# Tuning a nanobody against an Arabidopsis CTD phosphatase

The target is the FCP1 homology domain of the ubiquitin-like domain-containing CTD phosphatase from Arabidopsis thaliana.

Target sequence: CRQGKKLLVLDIDYTLFDHRSTAENPLQLMRPYLHEFLTAAYAEYDIMIWSATSMKWVELKMTELGVLNNPNYKVTALLDHLAMITVQSDTRGIFDCKPLGLIWALLPEFYNPGNTIMFDDLRRNFVMNPQNGLTIKPFRKAHANRDTDQELVKLTQYLLTI

Starting nanobody (VHH): QVQLQESGGGLVQPGGSLRLSCAASGFTFGDYWMYWVRQAPEKGLEWVSTISYSGDVKYYKDSVKGRFTVSRDNAKNTLYLQMNSLKPEDAAQYYCAKLPFGIVLPGHVEEELLYRGQGTQVTVSS

Predicted starting complex, target first:
Amino acid sequence: CRQGKKLLVLDIDYTLFDHRSTAENPLQLMRPYLHEFLTAAYAEYDIMIWSATSMKWVELKMTELGVLNNPNYKVTALLDHLAMITVQSDTRGIFDCKPLGLIWALLPEFYNPGNTIMFDDLRRNFVMNPQNGLTIKPFRKAHANRDTDQELVKLTQYLLTI
Amino acid sequence: QVQLQESGGGLVQPGGSLRLSCAASGFTFGDYWMYWVRQAPEKGLEWVSTISYSGDVKYYKDSVKGRFTVSRDNAKNTLYLQMNSLKPEDAAQYYCAKLPFGIVLPGHVEEELLYRGQGTQVTVSS
Repeated sequence: CRQGKKLLVLDIDYTLFDHRSTAENPLQLMRPYLHEFLTAAYAEYDIMIWSATSMKWVELKMTELGVLNNPNYKVTALLDHLAMITVQSDTRGIFDCKPLGLIWALLPEFYNPGNTIMFDDLRRNFVMNPQNGLTIKPFRKAHANRDTDQELVKLTQYLLTI
Repeated sequence: QVQLQESGGGLVQPGGSLRLSCAASGFTFGDYWMYWVRQAPEKGLEWVSTISYSGDVKYYKDSVKGRFTVSRDNAKNTLYLQMNSLKPEDAAQYYCAKLPFGIVLPGHVEEELLYRGQGTQVTVSS
């Protein structure tokens, strides 16, 4: 945690990585420009990863993609499905979400609603904090789309203007 | 009940080495990232090192990088810190620690979130 930095919270599946396609080399399933995006964001943002999967899967995937050991940026936190909460909606039933209020309560010296943004491909994940979330175009069919996908370049430009 | 028991501290001269151990019980040790933190007299708690559940990913405070090595043996539920080239600045009470479920802070440890043992004293003097 760096004093005075904003917070960027990122999902993995379909945001940074296509978890449904298969490949012998997992880098073939990584969203294009991932490391350039994180490097640029790190100048003004601390980076957290929040996934609906297990911490073991998060560690494995983030290591395979070179995120956890990258020399150009640091990951401030990893959160898994155990940090999510279950909500009940009369119209949408029961589902899990990623409450940013957890982070603000745990690290109030650094992060608050005024300096936090979350990128996730599922809008329901930020239902508790809708003003802090941005729904990301999902990175699907990596083998077909990786040569043309520019979403992380656009998101980099977005982060630099806000 | 979570229990963490540190051992292996002592008195060494500058340049010396110590190996700290931490015996863990009361939780599934192999499912948690583990931490070493230290506290000098009248100073705040300082993060030293972090190791992933498998041991494949390791992080170090810059001032100890190259001199300290963190490791773990999940079969023995034990965390280790090998400290070489010890300096007077390294003198402190050393604690092994974990965070609660669902959260890992690879290069920072918030004192209010920590579960830690009683610690083991490292003293470096000529």

Residues are numbered sequentially along each chain, not by an antibody scheme. All structures and binding effects here are computed, not measured.

The site includes a helical stretch of the target bearing M55, K56, E59 and T63, which faces the binder's CDR1 and CDR2 loops, with target L68 nearby. CDR3 follows the target strand from A77 to L79 and reaches the target's hydrophobic L82, L106, L107 and F110. Each variant is built on the running best and compared with it, beginning with the starting nanobody.

## S to T at position 54

This CDR2 variant scores below the running best. Both serine and threonine only graze target E59, but binder W33 loses its hydrogen bond to that glutamate, and binder Y53 trades it for target M55. The branched side chain may shift the loop.

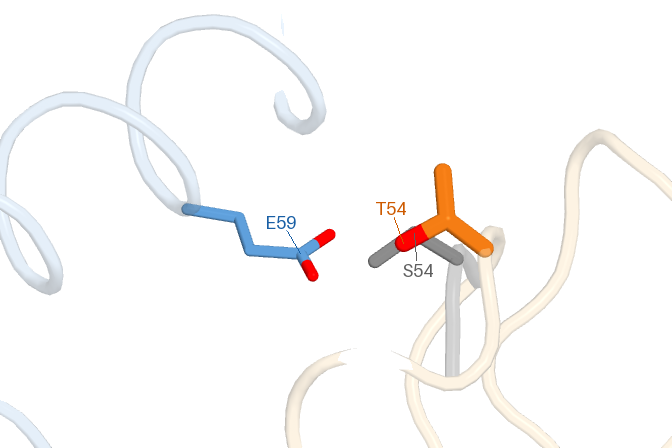
S to T at position 54 near target E59, with the old side chain gray, the new one orange and the target's residues blue. Each close-up shows one of several predicted models, with close polar atoms joined by dashes; the text follows the consensus of the predictions, so the two can differ.

## S to N at position 52

The predicted effect of asparagine here in CDR2 is negative. It keeps serine's hydrogen bond to target E59 and lies closer against it, but binder W33 loses its hold on E59 and binder D56 comes near that like charge. The longer side chain probably disturbs its neighbours.

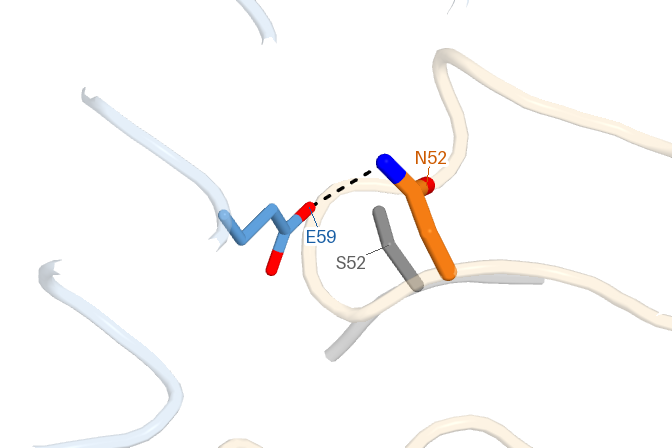
S to N at position 52, beside target E59.

## V to Y at position 57

With tyrosine at this CDR2 position, the design scores far below the running best. Valine only brushes target E59 and T63, whereas tyrosine rests on both and hydrogen-bonds to T63. However, binder W33 and S52 both lose their hydrogen bonds to E59, so the ring seems to displace more than it adds.

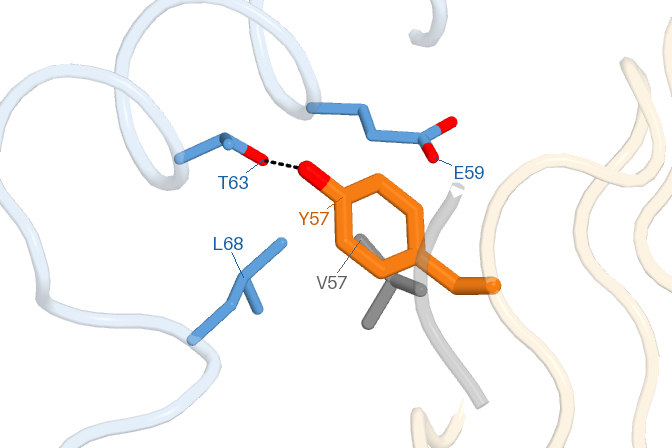
V to Y at position 57, with target E59, T63 and L68.

## P to Y at position 106

This CDR3 change has a negative predicted effect. Proline skims target V75, T76 and A77, while tyrosine lies along these and target L78, adding a backbone hydrogen bond with T76. Binder I103 and L105 lose contact with target L79 and A77, respectively, which may outweigh the gain.

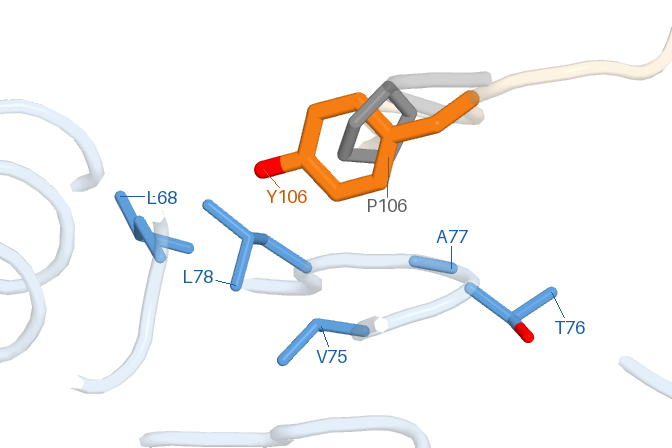
P to Y at position 106, with target L68 and V75 through L78.

## V to H at position 104

Histidine here in CDR3 scores far below the running best. Valine sits against target M55 and pairs its backbone with target L78. The variant cannot be placed reliably on the target, so its contacts are unknown, but a larger, polar ring plausibly fits this hydrophobic spot poorly.

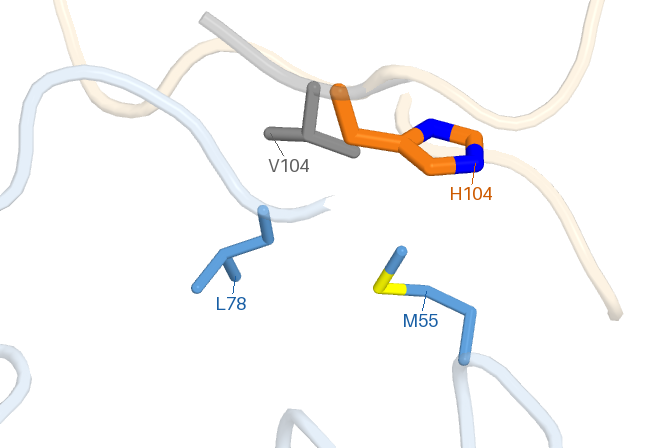
V to H at position 104, with target M55 and L78.

## Y to D at position 53

The predicted effect is neutral, and the change is not kept. Tyrosine leans on target K56 and E59, whereas aspartate puts a negative charge near E59. Binder D31 also loses its salt bridge to K56, and binder W33 its hydrogen bond to E59. These contacts look unfavourable and do not explain the tie.

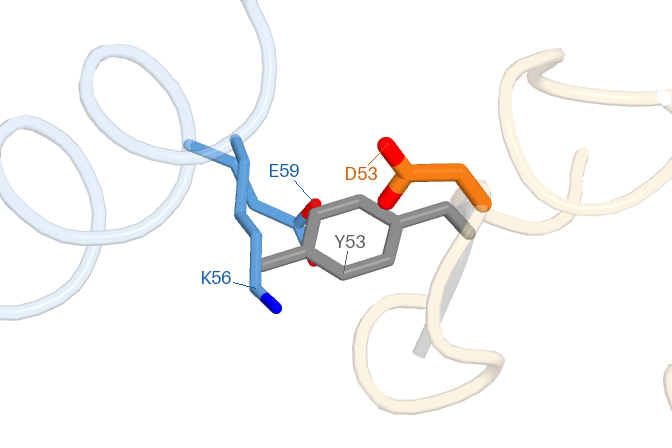
Y to D at position 53, with target K56 and E59.

## Y to I at position 53 and E to V at position 110

Together these changes score far above the starting design, and the variant becomes the running best. In CDR2, isoleucine keeps tyrosine's contact with target K56, adds target M55 and hydrogen-bonds to target E59 through its backbone, as binder S54 now does too. In CDR3, glutamate lies against target L107, while valine only skirts L107 and its neighbour L106. Binder L105 moves from target A77 to T76 and L107.

A closer fit to the helix and the removal of a charge beside leucines could both help, but neither change is tested alone.

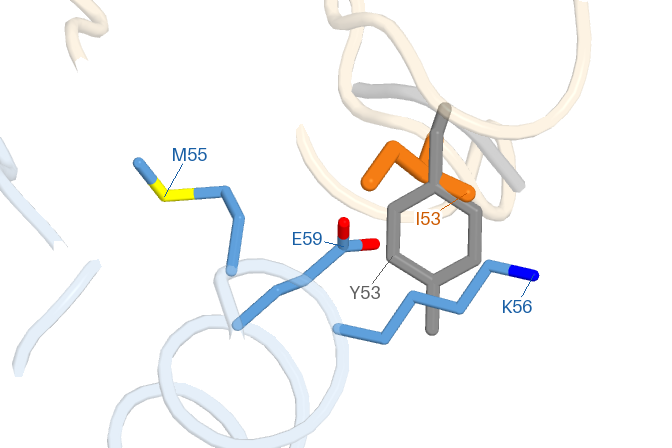
Y to I at position 53, with target M55, K56 and E59.

## L to I at position 113

This variant scores level with the running best, so leucine stays. Either CDR3 side chain meets target L106, and binder L105 regains target A77. The position appears to accept either branching pattern.

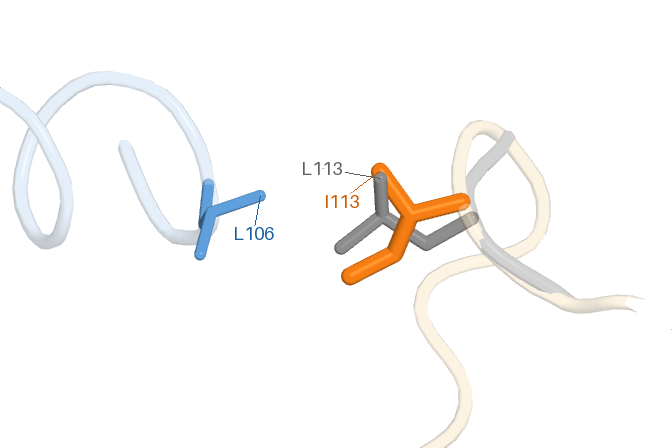
L to I at position 113, beside target L106.

## D to T at position 56

The predicted effect is positive, and threonine joins the running best. Aspartate has no consistent partner on the target, and threonine makes only glancing contact with target E59, T63 and N69. The benefit may come from removing a negative CDR2 charge near E59, since repulsion needs no direct contact.

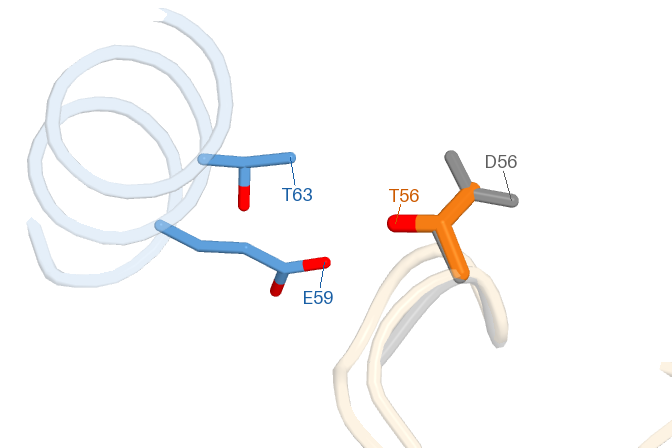
D to T at position 56, with target E59 and T63.

## G to R at position 102

Arginine in this part of CDR3 scores far below the running best. Glycine's backbone hydrogen bond with target D80 gives way to a salt bridge with that residue and contacts with target M55 and L82. Meanwhile, binder V104 loses M55 and its backbone bond with target L78, and binder Y59 loses its bond to target L68. The salt bridge apparently cannot make up for disrupted backbone pairing.

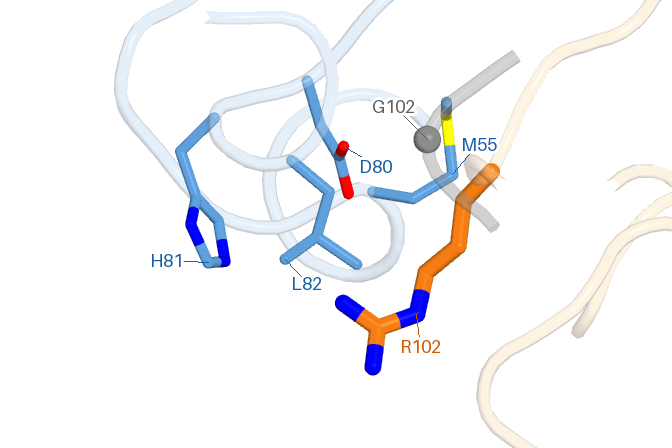
G to R at position 102, with target M55, D80, H81 and L82.

## W to F at position 33

This CDR1 change makes little predicted difference, and tryptophan is retained. Tryptophan hydrogen-bonds to target E59 and touches target L68 and L78. Phenylalanine cannot form that bond, but it still meets E59 and L78 and adds target M55, which may compensate.

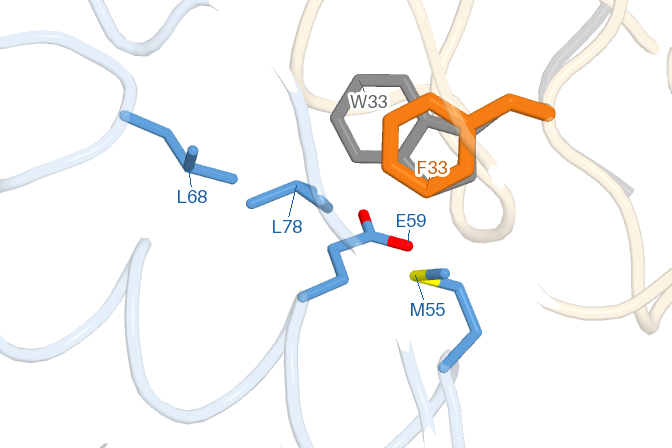
W to F at position 33, with target M55, E59, L68 and L78.

## S to H at position 54

Histidine scores about the same as serine and is not adopted. Both bond to target E59 through backbone and side chain. Binder T56 gains a hydrogen bond to E59 as binder W33 loses one, perhaps an even trade. Since histidine is tolerated, size alone is unlikely to explain the earlier threonine result, although the surrounding loop has since changed.

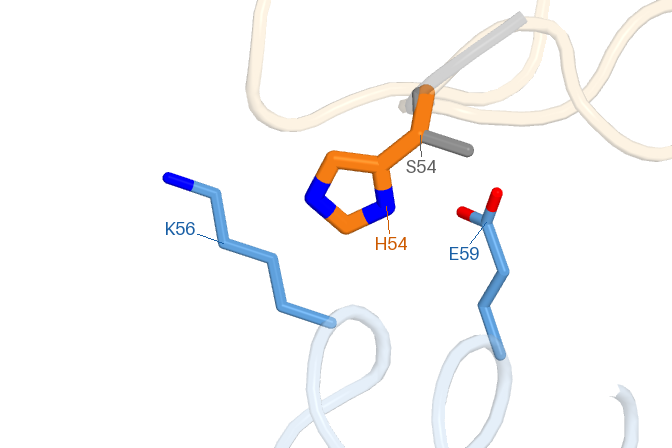
S to H at position 54, with target K56 and E59.

## W to Y at position 33

Here the predicted effect is negative. Tyrosine rests only on target M55, giving up tryptophan's contacts with target E59, L68 and L78, and binder F101 loses target L82. Because phenylalanine is tolerated, the added hydroxyl is the likely difficulty, possibly pushing the ring out of place.

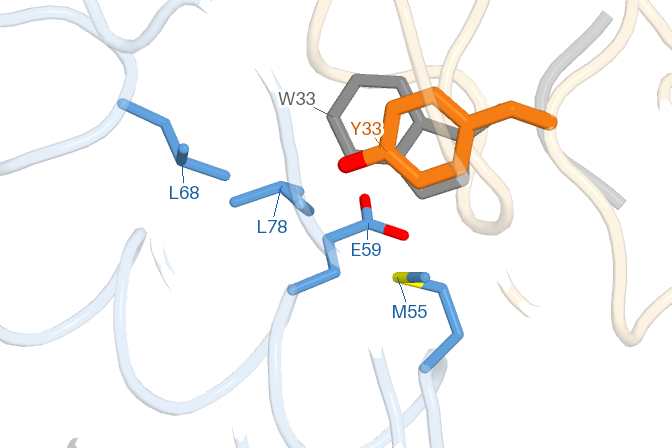
W to Y at position 33, with target M55, E59, L68 and L78.

## G to Y at position 102

The variant scores below the running best. Tyrosine preserves the backbone bond with target D80 and reaches target L82 and A83. Elsewhere, binder I53 loses target M55 and binder L105 loses target T76 and L107, suggesting that making room for the ring loosens other parts of the interface.

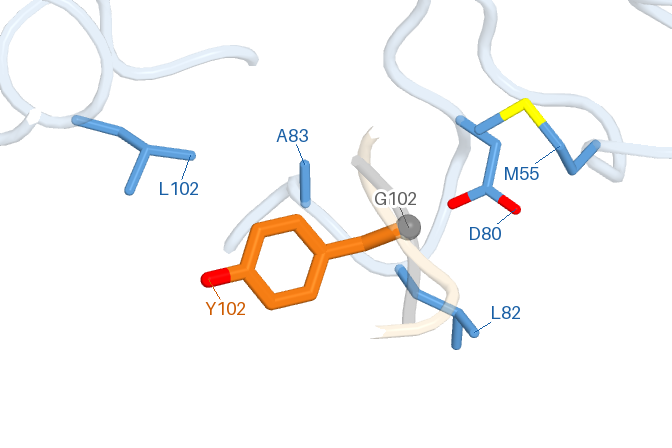
G to Y at position 102, with target M55, D80, L82, A83 and L102.

## V to L at position 110

Leucine has a neutral predicted effect, so valine remains. The longer side chain settles against target L106, which valine hardly reaches, but binder H108 loses target C1 and F110. Gain and loss may cancel.

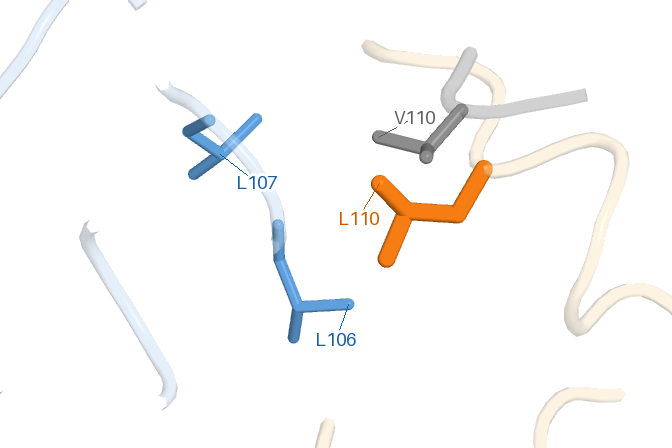
V to L at position 110, with target L106 and L107.

## F to P at position 101

Proline scores slightly above the running best and is carried forward. Both residues touch target L82 and no other contact changes, so the contacts do not explain this small gain. One possibility is that proline stiffens CDR3 in a suitable shape.

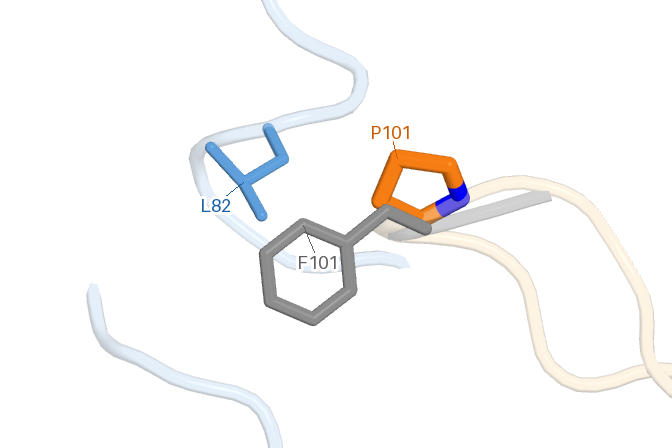
F to P at position 101, beside target L82.

## S to N at position 52 and H to F at position 108

The pair's predicted effect is negative. Both positions keep their partners: target E59 for position 52, and target C1, L107 and F110 for position 108. However, binder S54 loses its hydrogen bonds to E59, and binder I53 loses target M55. Asparagine is the likelier cause, given its earlier result alone.

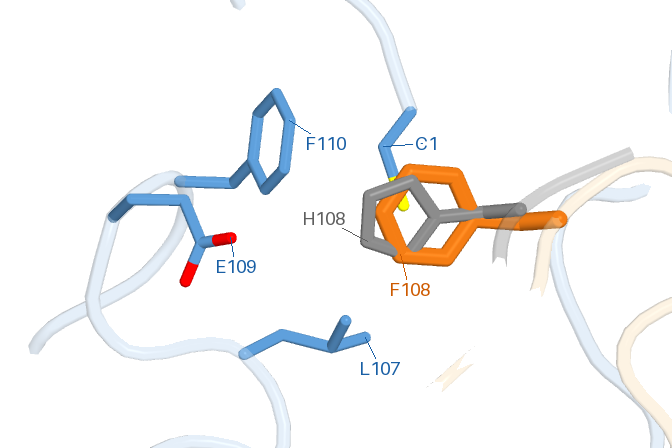
H to F at position 108, with target C1, L107, E109 and F110.

## H to F at position 108 and L to V at position 113

This combination scores on a par with the running best, and neither change is kept. Phenylalanine covers target C1, L107 and F110 as histidine does, and valine still reaches target L106. Both positions seem tolerant, though opposing effects could be hidden in the pair.

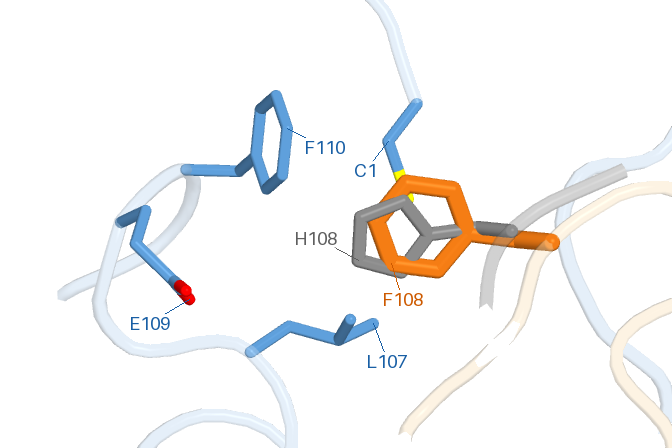
H to F at position 108, shown among target C1, L107, E109 and F110.

## G to Y at position 102, next to P101

With proline now preceding it, tyrosine has a neutral predicted effect, and glycine stays. The backbone bond with target D80 persists, and the ring meets target L82, A83 and L102 with no losses elsewhere. The same change scores lower next to binder F101, so tolerance for this ring appears to depend on its neighbour.

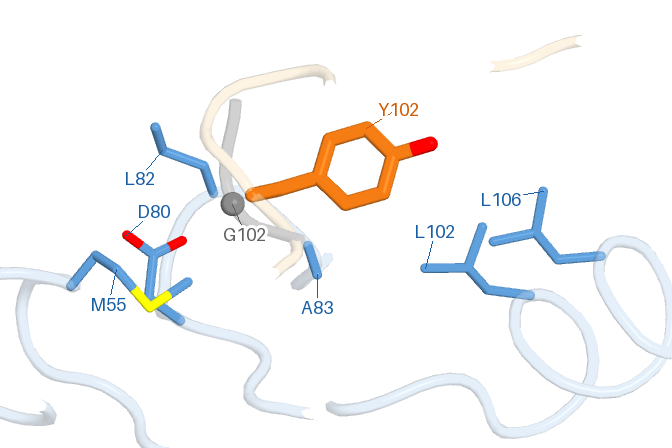
G to Y at position 102, with target M55, D80, L82, A83, L102 and L106.

## The resulting design

The best design overall carries Y to I at position 53, D to T at position 56, F to P at position 101 and E to V at position 110. It scores far above the start, and its interface is predicted with confidence.

Final sequence: QVQLQESGGGLVQPGGSLRLSCAASGFTFGDYWMYWVRQAPEKGLEWVSTISISGTVKYYKDSVKGRFTVSRDNAKNTLYLQMNSLKPEDAAQYYCAKLPPGIVLPGHVVEELLYRGQGTQVTVSS

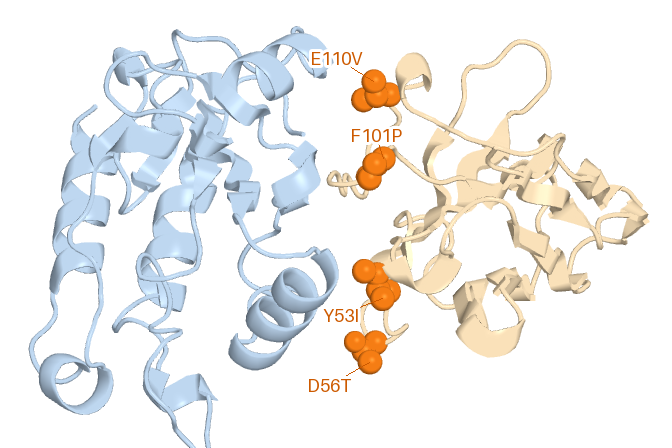
The whole final complex, with the target pale blue, the binder pale orange and the side chains that differ from the start as orange spheres.

## What this target wants from a binder

Around target E59, the predictions favour hydrogen bonds from binder W33, S52 and S54 and the backbone of I53, with binder D31 pairing with target K56. They prefer serine to asparagine at position 52, threonine to aspartate at 56, and compact valine to tyrosine at 57. Position 33 accepts tryptophan or phenylalanine but fares worse with tyrosine.

Along the target strand, they favour backbone pairing of binder G102 with target D80 and of binder V104 with target L78. Keep valine at binder position 104 and proline at 106, with a slight preference for proline at 101. Avoid histidine at 104 and arginine at 102, where even tyrosine is at best neutral.

Near target L106, L107 and F110, the modelled interface uses aliphatic side chains at binder positions 105 and 113 and a ring at 108. Aliphatic residues at 53 and 110 are favoured as a pair. Throughout, the predictions give little reward for added bulk, and often penalize it when it displaces existing contacts.